The target was a bacterial DUF2241 domain-containing protein.

Target sequence: MPGETDLARMLATLDVVQRPGRFAFVTGEWPTLAADAAATIHEDEGPTYVVTTEQADAAGAPVDFEAAWLTLTVHSALEAVGLTAAFSAVLGEAGIPCNVLAGYHHDHLLVPADRADEAVSVLRSLAG

Starting minibinder sequence: SVKEAMRKKAERELEALEKVFGKPFKKEKGKGSSSSITLTYPNYTFTLSFDEKSIVIVINIYFN

In silico complex, binder last:
């Protein structure tokens, strides 16, 4: 009961902000990207850097997938469990591939760049 | 610690995901040193993991 009420309230206050630019996922040894990456994910195979497509092009790194970066402005507090799962569910039901990076403060979503407007609409529909 | 709190949040997010989507057709633990969990449903697959070095929860959504 309290957890369900808390989730519903968080969804009702939902806001989505799109970070300017397009982003790429790059792996390997890229010293200039490592220094300026918007996010780094440490995987067993090595680091993955999330960088702008301009940064990837300048470094000569391949860009196979272009993403839009969406940030949910609601607080990603420890008691905010369920919010990320709800967003993942509606994107999955809409057929929108997504990488979710749940940080300490906010949830971040990387979606195909050409589906950014659709993704924003789907996420905002949770606010009812 | 922050790391431990985030690890516990990752476990609760996995539980919340199962509540939203119901019982998966398959639930698998990732291979290697990965701590990822994969939930397979008829139309899509979720992979959830916790990156302890970056202290971030990573969720991927794929279509079958």
């Amino acid at each position: 009961m309290p957890g369900e009420t808390d989730l519903a309230r968080m969804l009702a206050t939902l806001d989505v902000v799109q970070r300017p630019g397009r982003f790429a996922f790059v792996t390997g040894e890229w010293p200039t990207l490592a220094a300026d990456a918007a996010a780094t994910i440490h995987e067993d195979e090595g680091p993955t850097y999330v960088v702008t497509t301009e940064q990837a092009d300048a470094a000569g790194a391949p860009v196979d997938f272009e993403a839009a970066w969406l940030t949910l402005t609601v607080h990603s507090a420890l008691e905010a469990v369920g919010l990320t799962a709800a967003f993942s569910a509606v994107l999955g039901e809409a057929g929108i591939p997504c990488n979710v990076l749940a940080g300490y403060h906010h949830d971040h979503l990387l979606v195909p760049a050409d589906r950014a407007d659709e993704a924003v609409s789907v996420l905002r529909s949770l606010a009812g | 610690s922050v790391k431990e709190a985030m690890r516990k949040k990752a476990e609760r997010e996995l539980e919340a995901l199962e509540k939203v989507f119901g019982k998966p057709f398959k639930k698998e633990k990732g291979k290697g040193s990965s701590s990822s969990i994969t939930l397979t449903y008829p139309n899509y697959t979720f992979t959830l993991s916790f990156d302890e070095k970056s202290i971030v929860i990573v969720i991927n959504i794929y279509f079958n």

All structures and effects on binding were computational predictions, not measurements.

The first step, E13D, shortened a glutamate in the binder's helix that lay against target Val81 and hydrogen-bonded to the backbone of Gly82. Predicted affinity decreased sharply, and the starting design remained the running best. The variant could not be placed reliably on the target. Aspartate retains the charge but has one methylene fewer, so it may have fallen short of that backbone.

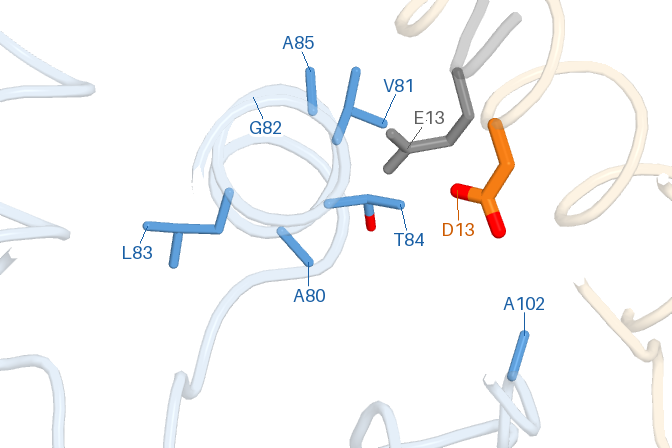
E13D, with the old side chain in gray, the new one in orange and target residues, including Val81, Gly82 and Thr84, in blue. Here and below, any dashes link polar atoms that lie close in one sampled model; some don't hold up in repeat predictions, and the text doesn't count them.

Step 2 introduced I57V in the binder's fourth strand, where Ile57 touched target Ala102 and shared a main-chain hydrogen bond with it. A large decrease in predicted affinity followed. No dependable model of the complex emerged, but since valine offers the same main-chain groups, the missing methyl probably mattered for packing.

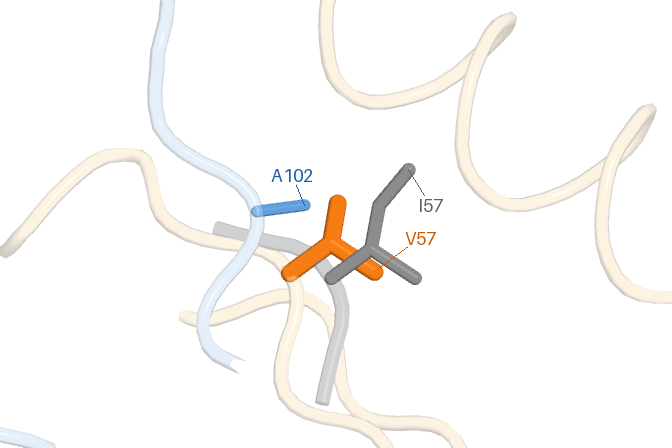
I57V beside target Ala102.

M6Q+L17A altered two positions of the binder's helix in step 3: Met6, which rested on target Tyr104, and Leu17, which met target Ala85. Predicted affinity fell steeply, and the binding mode was uncertain. Both substitutions reduced hydrophobic surface, and either could have been responsible.

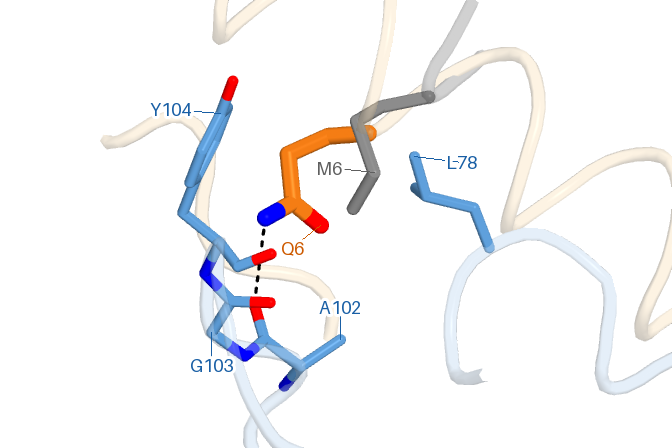
M6Q near target Leu78, Ala102, Gly103 and Tyr104.

In step 4, L17V changed only the binder leucine facing target Ala85. Predicted affinity decreased, so the starting design was again retained. The new contacts could not be assigned with confidence. Valine is shorter than leucine and less favorable in a helix, and either property could explain the loss.

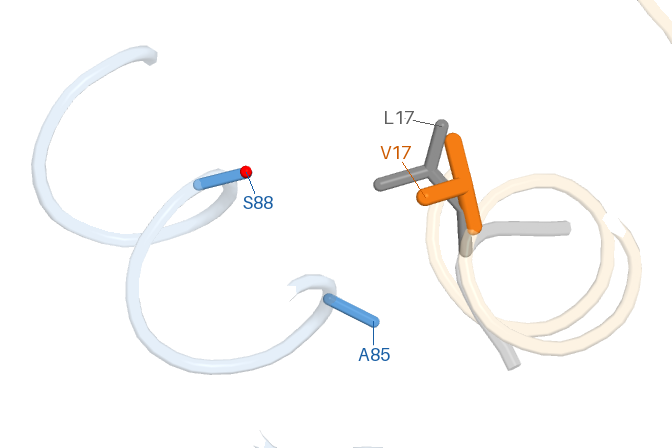
L17V opposite target Ala85 and Ser88.

Step 5, V56F, enlarged a valine in the binder's fourth strand that sat against target Leu101 and Ala102. The substitution lowered predicted affinity. The ring contacted target Ile41 and Leu101, while hydrogen bonds were lost from binder Asp51 to the backbone of target His42, and from binder Ser54 to target His42 and the Thr40 backbone. Accommodating the ring may have displaced these nearby polar residues.

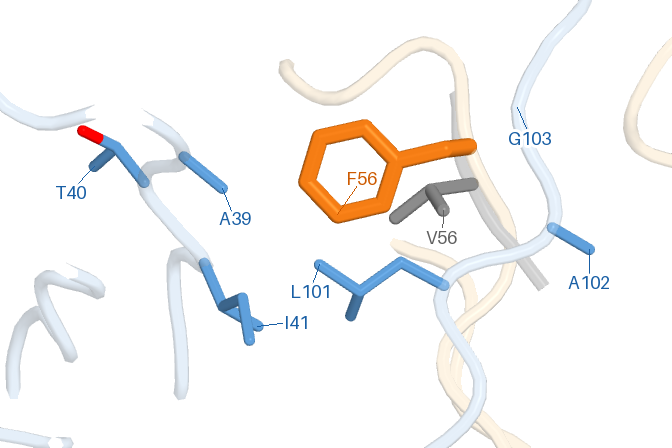
V56F among target residues including Thr40, Ile41, Leu101 and Ala102.

The substitutions in step 6 were L17F+Y44Q. Binder Leu17 touched target Ala85, whereas Tyr44, in the binder's third strand, had no persistent target contact. Predicted affinity increased, and this variant became the running best. Binder Phe17 spread across target Thr84, Ala85 and Ser88, and binder Gln44 grazed target Gly92. The main-chain hydrogen bond from binder Ser33 to target Asp44 was lost, as was the packing of binder Phe46 against target Ser88. A broad ring plausibly covered the small side chains of this target helix better, although its contribution was not separated from that of Y44Q.

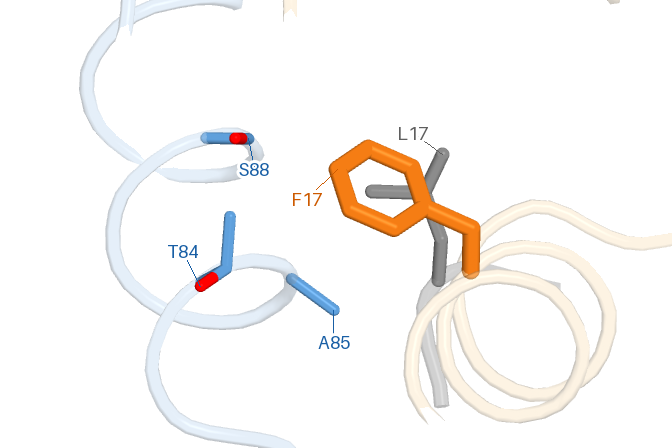
L17F facing target Thr84, Ala85 and Ser88.

Step 7 applied F21A to the new running best, removing a ring one turn further along the binder's helix that leaned on target Ser88 and Ala89. Predicted affinity dropped markedly, and no reliable bound arrangement was obtained. Alanine was probably too small to cover this stretch of the target helix.

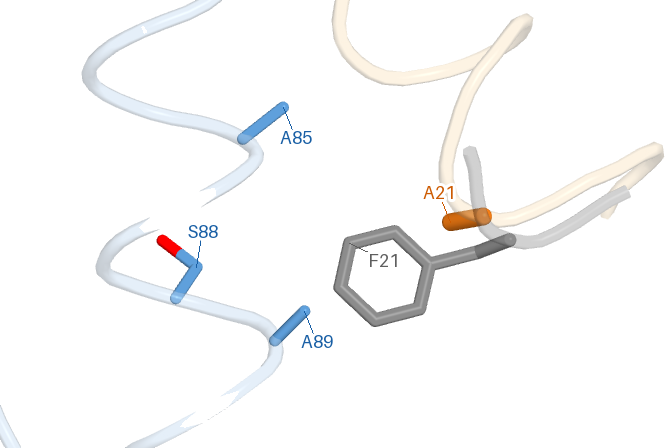
F21A alongside target Ala85, Ser88 and Ala89.

In step 8, E13Q+F21M replaced both the binder glutamate that engaged target Val81 and Gly82 and the phenylalanine over target Ser88 and Ala89. The result was a large decrease in predicted affinity, with the binder's position left unresolved. A neutral amide may have been a weaker partner for the target backbone, or methionine a poor stand-in for a flat ring; the two effects could not be distinguished.

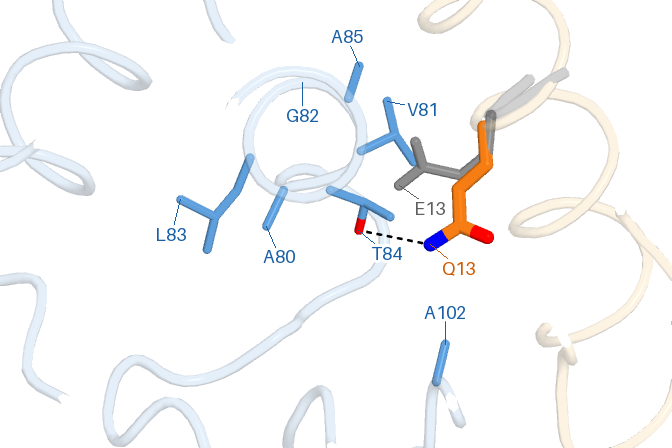
E13Q near target residues including Val81, Gly82 and Thr84.

E13D recurred in step 9, now on the L17F+Y44Q background, where binder Glu13 still touched target Val81 and bonded to the Gly82 backbone. Predicted affinity again decreased greatly. Binder Asp13 only brushed target Ala80 and Thr84, retaining neither original interaction. Binder Lys9 also lost its hydrogen bond to the backbone of target Ala77, although binder Ser33 regained its main-chain bond to target Asp44. This supported the inference that the carboxylate needed the full reach of glutamate.

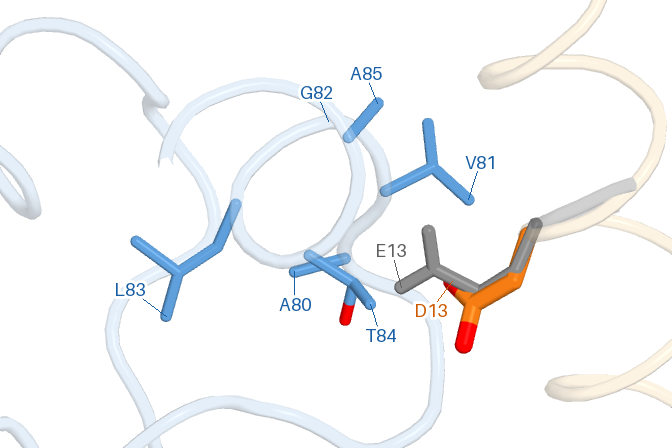
E13D with the target segment from Ala80 to Ala85.

Step 10, I57L, moved the branch point of the binder side chain that touched target Ala102 where the two main chains paired. Predicted affinity was much reduced. Binder Leu57 nevertheless kept both the contact and the hydrogen bond. Elsewhere, binder Asp51 lost a hydrogen bond to target His42, and binder Ser33 gained a main-chain bond to target Asp44. These changes did not readily explain so large an effect, though leucine's lower preference for strands may have contributed.

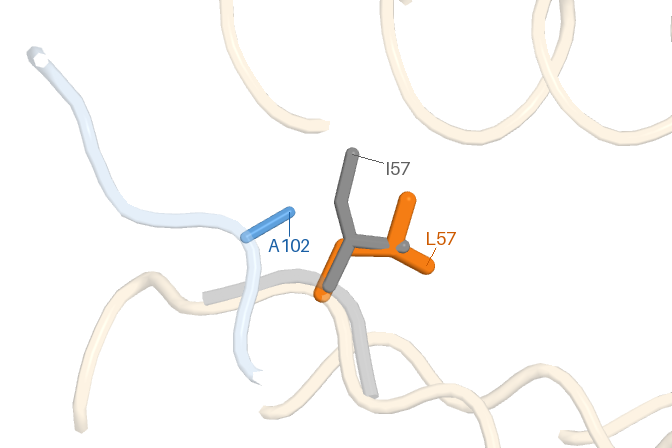
I57L next to target Ala102.

Near the end of the binder's fourth strand, Phe63 lay across target Gly92, Gly95, Ile96 and Pro97, and step 11 introduced F63I there. Predicted affinity rose, and the substitution joined L17F+Y44Q in the running best. Binder Ile63 kept all of those partners except Gly92. Binder Ser33 recovered its main-chain bond to target Asp44, while binder Met6 lost contact with target Leu78. Isoleucine may have suited the strand better while remaining large enough to cover the target loop.

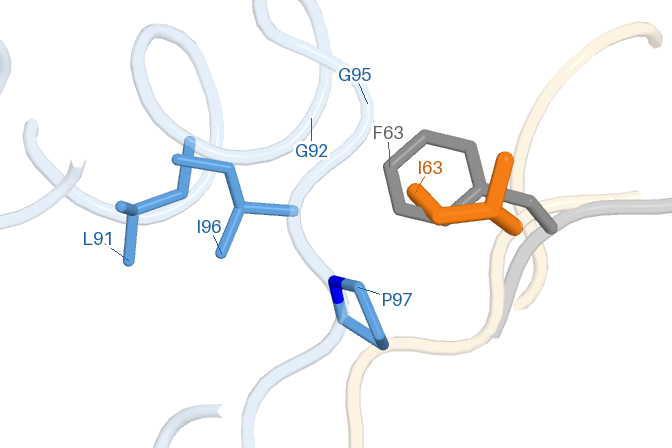
F63I with target Leu91, Gly92, Gly95, Ile96 and Pro97.

Step 12 repeated I57V on this running best, in which binder Ile57 still made both packing and main-chain interactions with target Ala102. There was a steep decrease in predicted affinity. Valine preserved the hydrogen bond but not the packing, and binder Lys9 ceased to touch target Val81. Together with the leucine result, this suggested that both the length and the branching of isoleucine mattered.

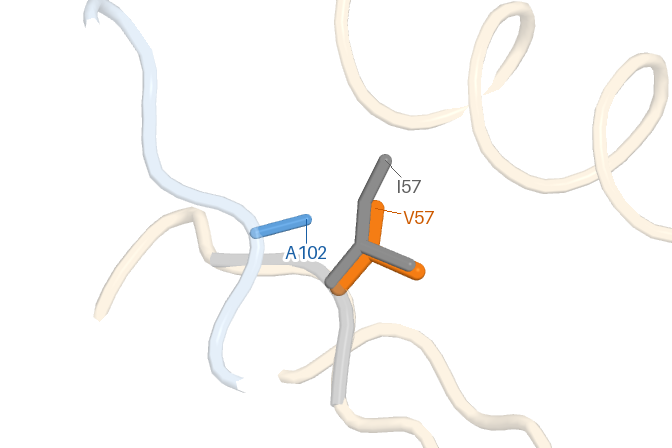
I57V adjacent to target Ala102.

F46L+I63A followed in step 13. Phe46, in the binder's third strand, made only marginal contact with target Ser88, while binder Ile63 covered target Gly95, Ile96 and Pro97. The pair decreased predicted affinity substantially. Neither new residue held a consistent target contact, and binder Glu13 lost its hydrogen bond to the backbone of target Gly82. Uncovering the target loop around Ile96 was a likely cause, but an effect of F46L on the binder's own fold could not be excluded.

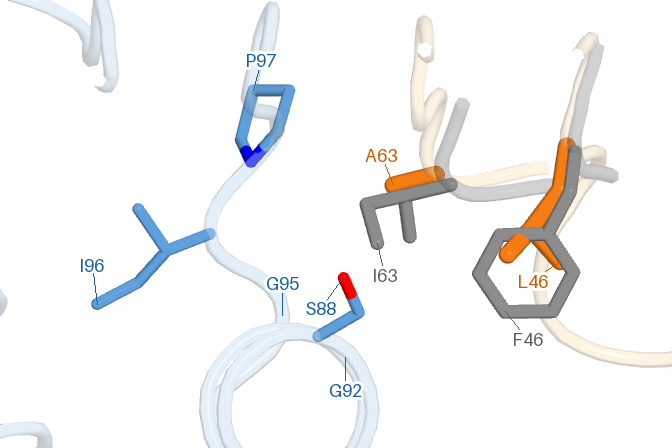
F46L+I63A with target Ser88, Gly92, Gly95, Ile96 and Pro97.

Step 14, K53E, reversed the charge of a binder loop residue lying against target His42. Predicted affinity was essentially unchanged, and the substitution was not carried forward. Glutamate contacted the same histidine, though binder Lys9 lost its contact with target Val81. The sign of the charge at this loop position appeared to matter little.

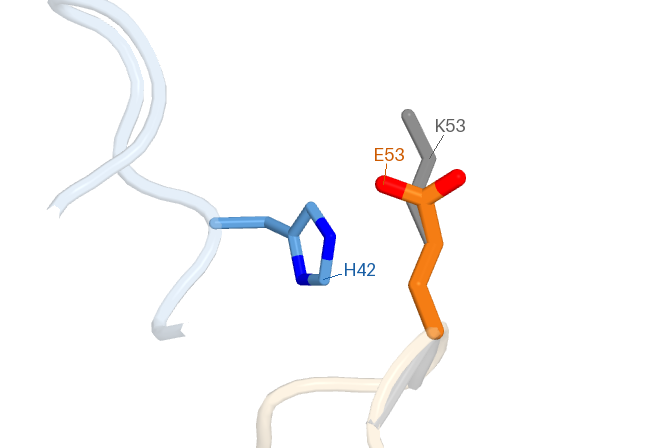
K53E beside target His42.

In step 15, S34L replaced a binder loop serine that hydrogen-bonded to target Asp44 through both its main chain and its side chain. This left predicted affinity about level, and the running best kept its serine. Leucine made only a glancing contact with target Asp44. The lost bonds may have contributed little on balance, as is common where water competes for polar groups.

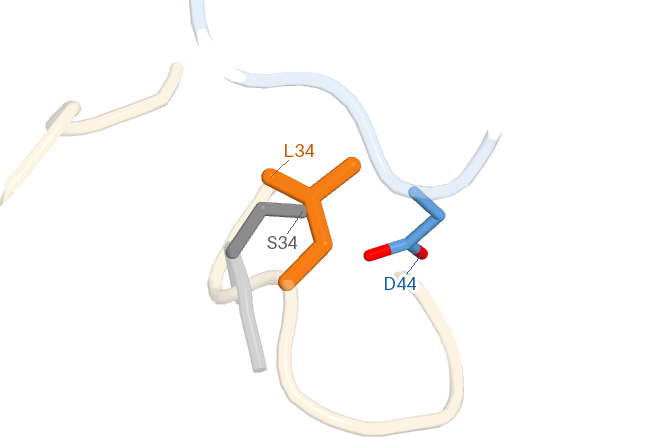
S34L near target Asp44.

Step 16 introduced Y62K in the binder's fourth strand, at a tyrosine with no sustained target contact. An increase in predicted affinity made this variant the running best. Binder Lys62 likewise had no lasting partner on the target, while binder Met6 regained its contact with target Leu78. The local contacts did not explain the gain, which may have been indirect.

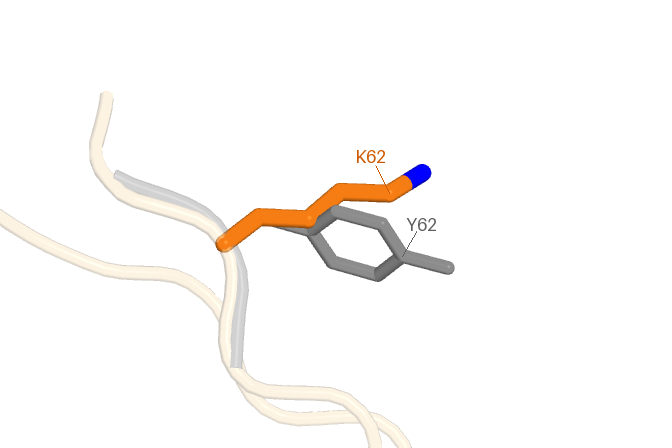
Y62K, with no target residue close enough to be drawn.

V56L, in step 17, lengthened the binder side chain that contacted target Leu101 and Ala102. Predicted affinity decreased sharply. Leucine scarcely reached target Ala102, and the binder's helix lost the contacts of Val2 with target Tyr104 and of Met6 with target Leu78 and Tyr104. As with phenylalanine, a larger residue lacking valine's β-branch seemed to disturb interactions beyond its own site.

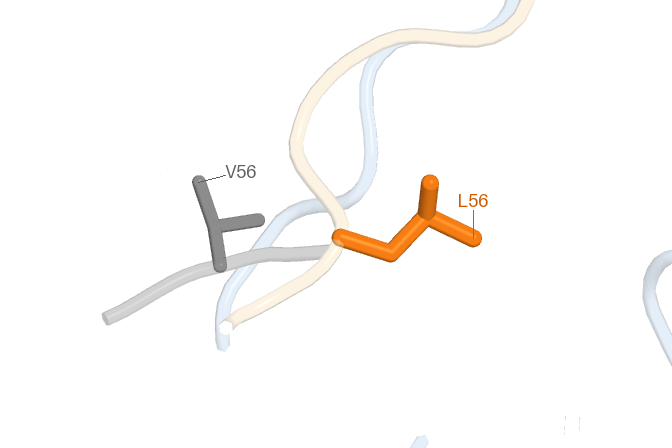
V56L, with the previous binder superimposed on the new pose and no target residue near enough to be drawn.

The best design overall was that of step 16, carrying L17F+Y44Q+Y62K+F63I. Its predicted affinity was far higher than that of the starting design, and its interface was modelled with confidence.

Final minibinder sequence: SVKEAMRKKAERELEAFEKVFGKPFKKEKGKGSSSSITLTYPNQTFTLSFDEKSIVIVINIKIN

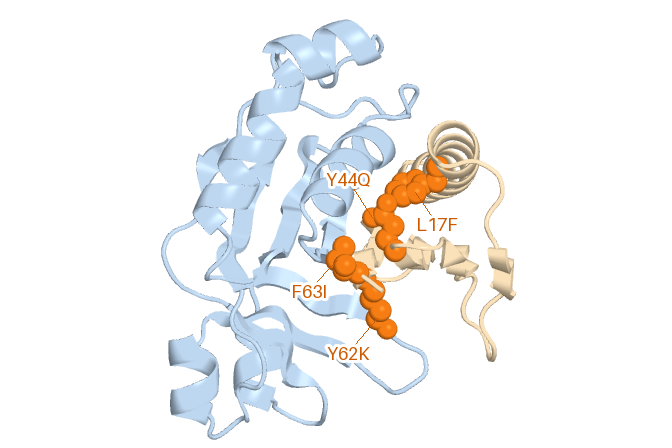
The final complex, with the target in pale blue, the binder in pale orange and the side chains that differ from the start as orange spheres.

The predictions favored a binder that paired a strand with the target's own and laid a helix alongside it. Binder Ile57, Ile59 and Ile61 made main-chain hydrogen bonds to target Ala102, Val100 and Cys98, respectively. Where the strand's packing positions were varied, β-branched hydrophobic residues of a particular size did best: valine at 56 against target Leu101 and Ala102, isoleucine at 57, and isoleucine at 63 over the target's Gly95–Pro97 loop. On the binder's helix, the predictions favored glutamate at 13, long enough to hydrogen-bond to target Gly82 and Thr84, and phenylalanines at 17 and 21 over the target helix around Ala85 and Ser88, although Phe17 was introduced only together with Gln44. Binder Val2 and Met6 added hydrophobic contacts with target Tyr104, while binder Lys9 and Arg12 hydrogen-bonded to the target's Ser76–Leu78 loop.

At the polar edge, binder Asp51 and Ser54 bonded to target His42, whereas binder loop positions 34 and 53 each tolerated a very different residue. Lysine was preferred to tyrosine at binder position 62 despite having no steady contact. The changes to avoid in the binder, according to the predictions, were shortening Glu13, shrinking the hydrophobic residues at 17 and 21, enlarging Val56, exchanging Ile57 for even its close relatives and, probably, truncating position 63 to alanine.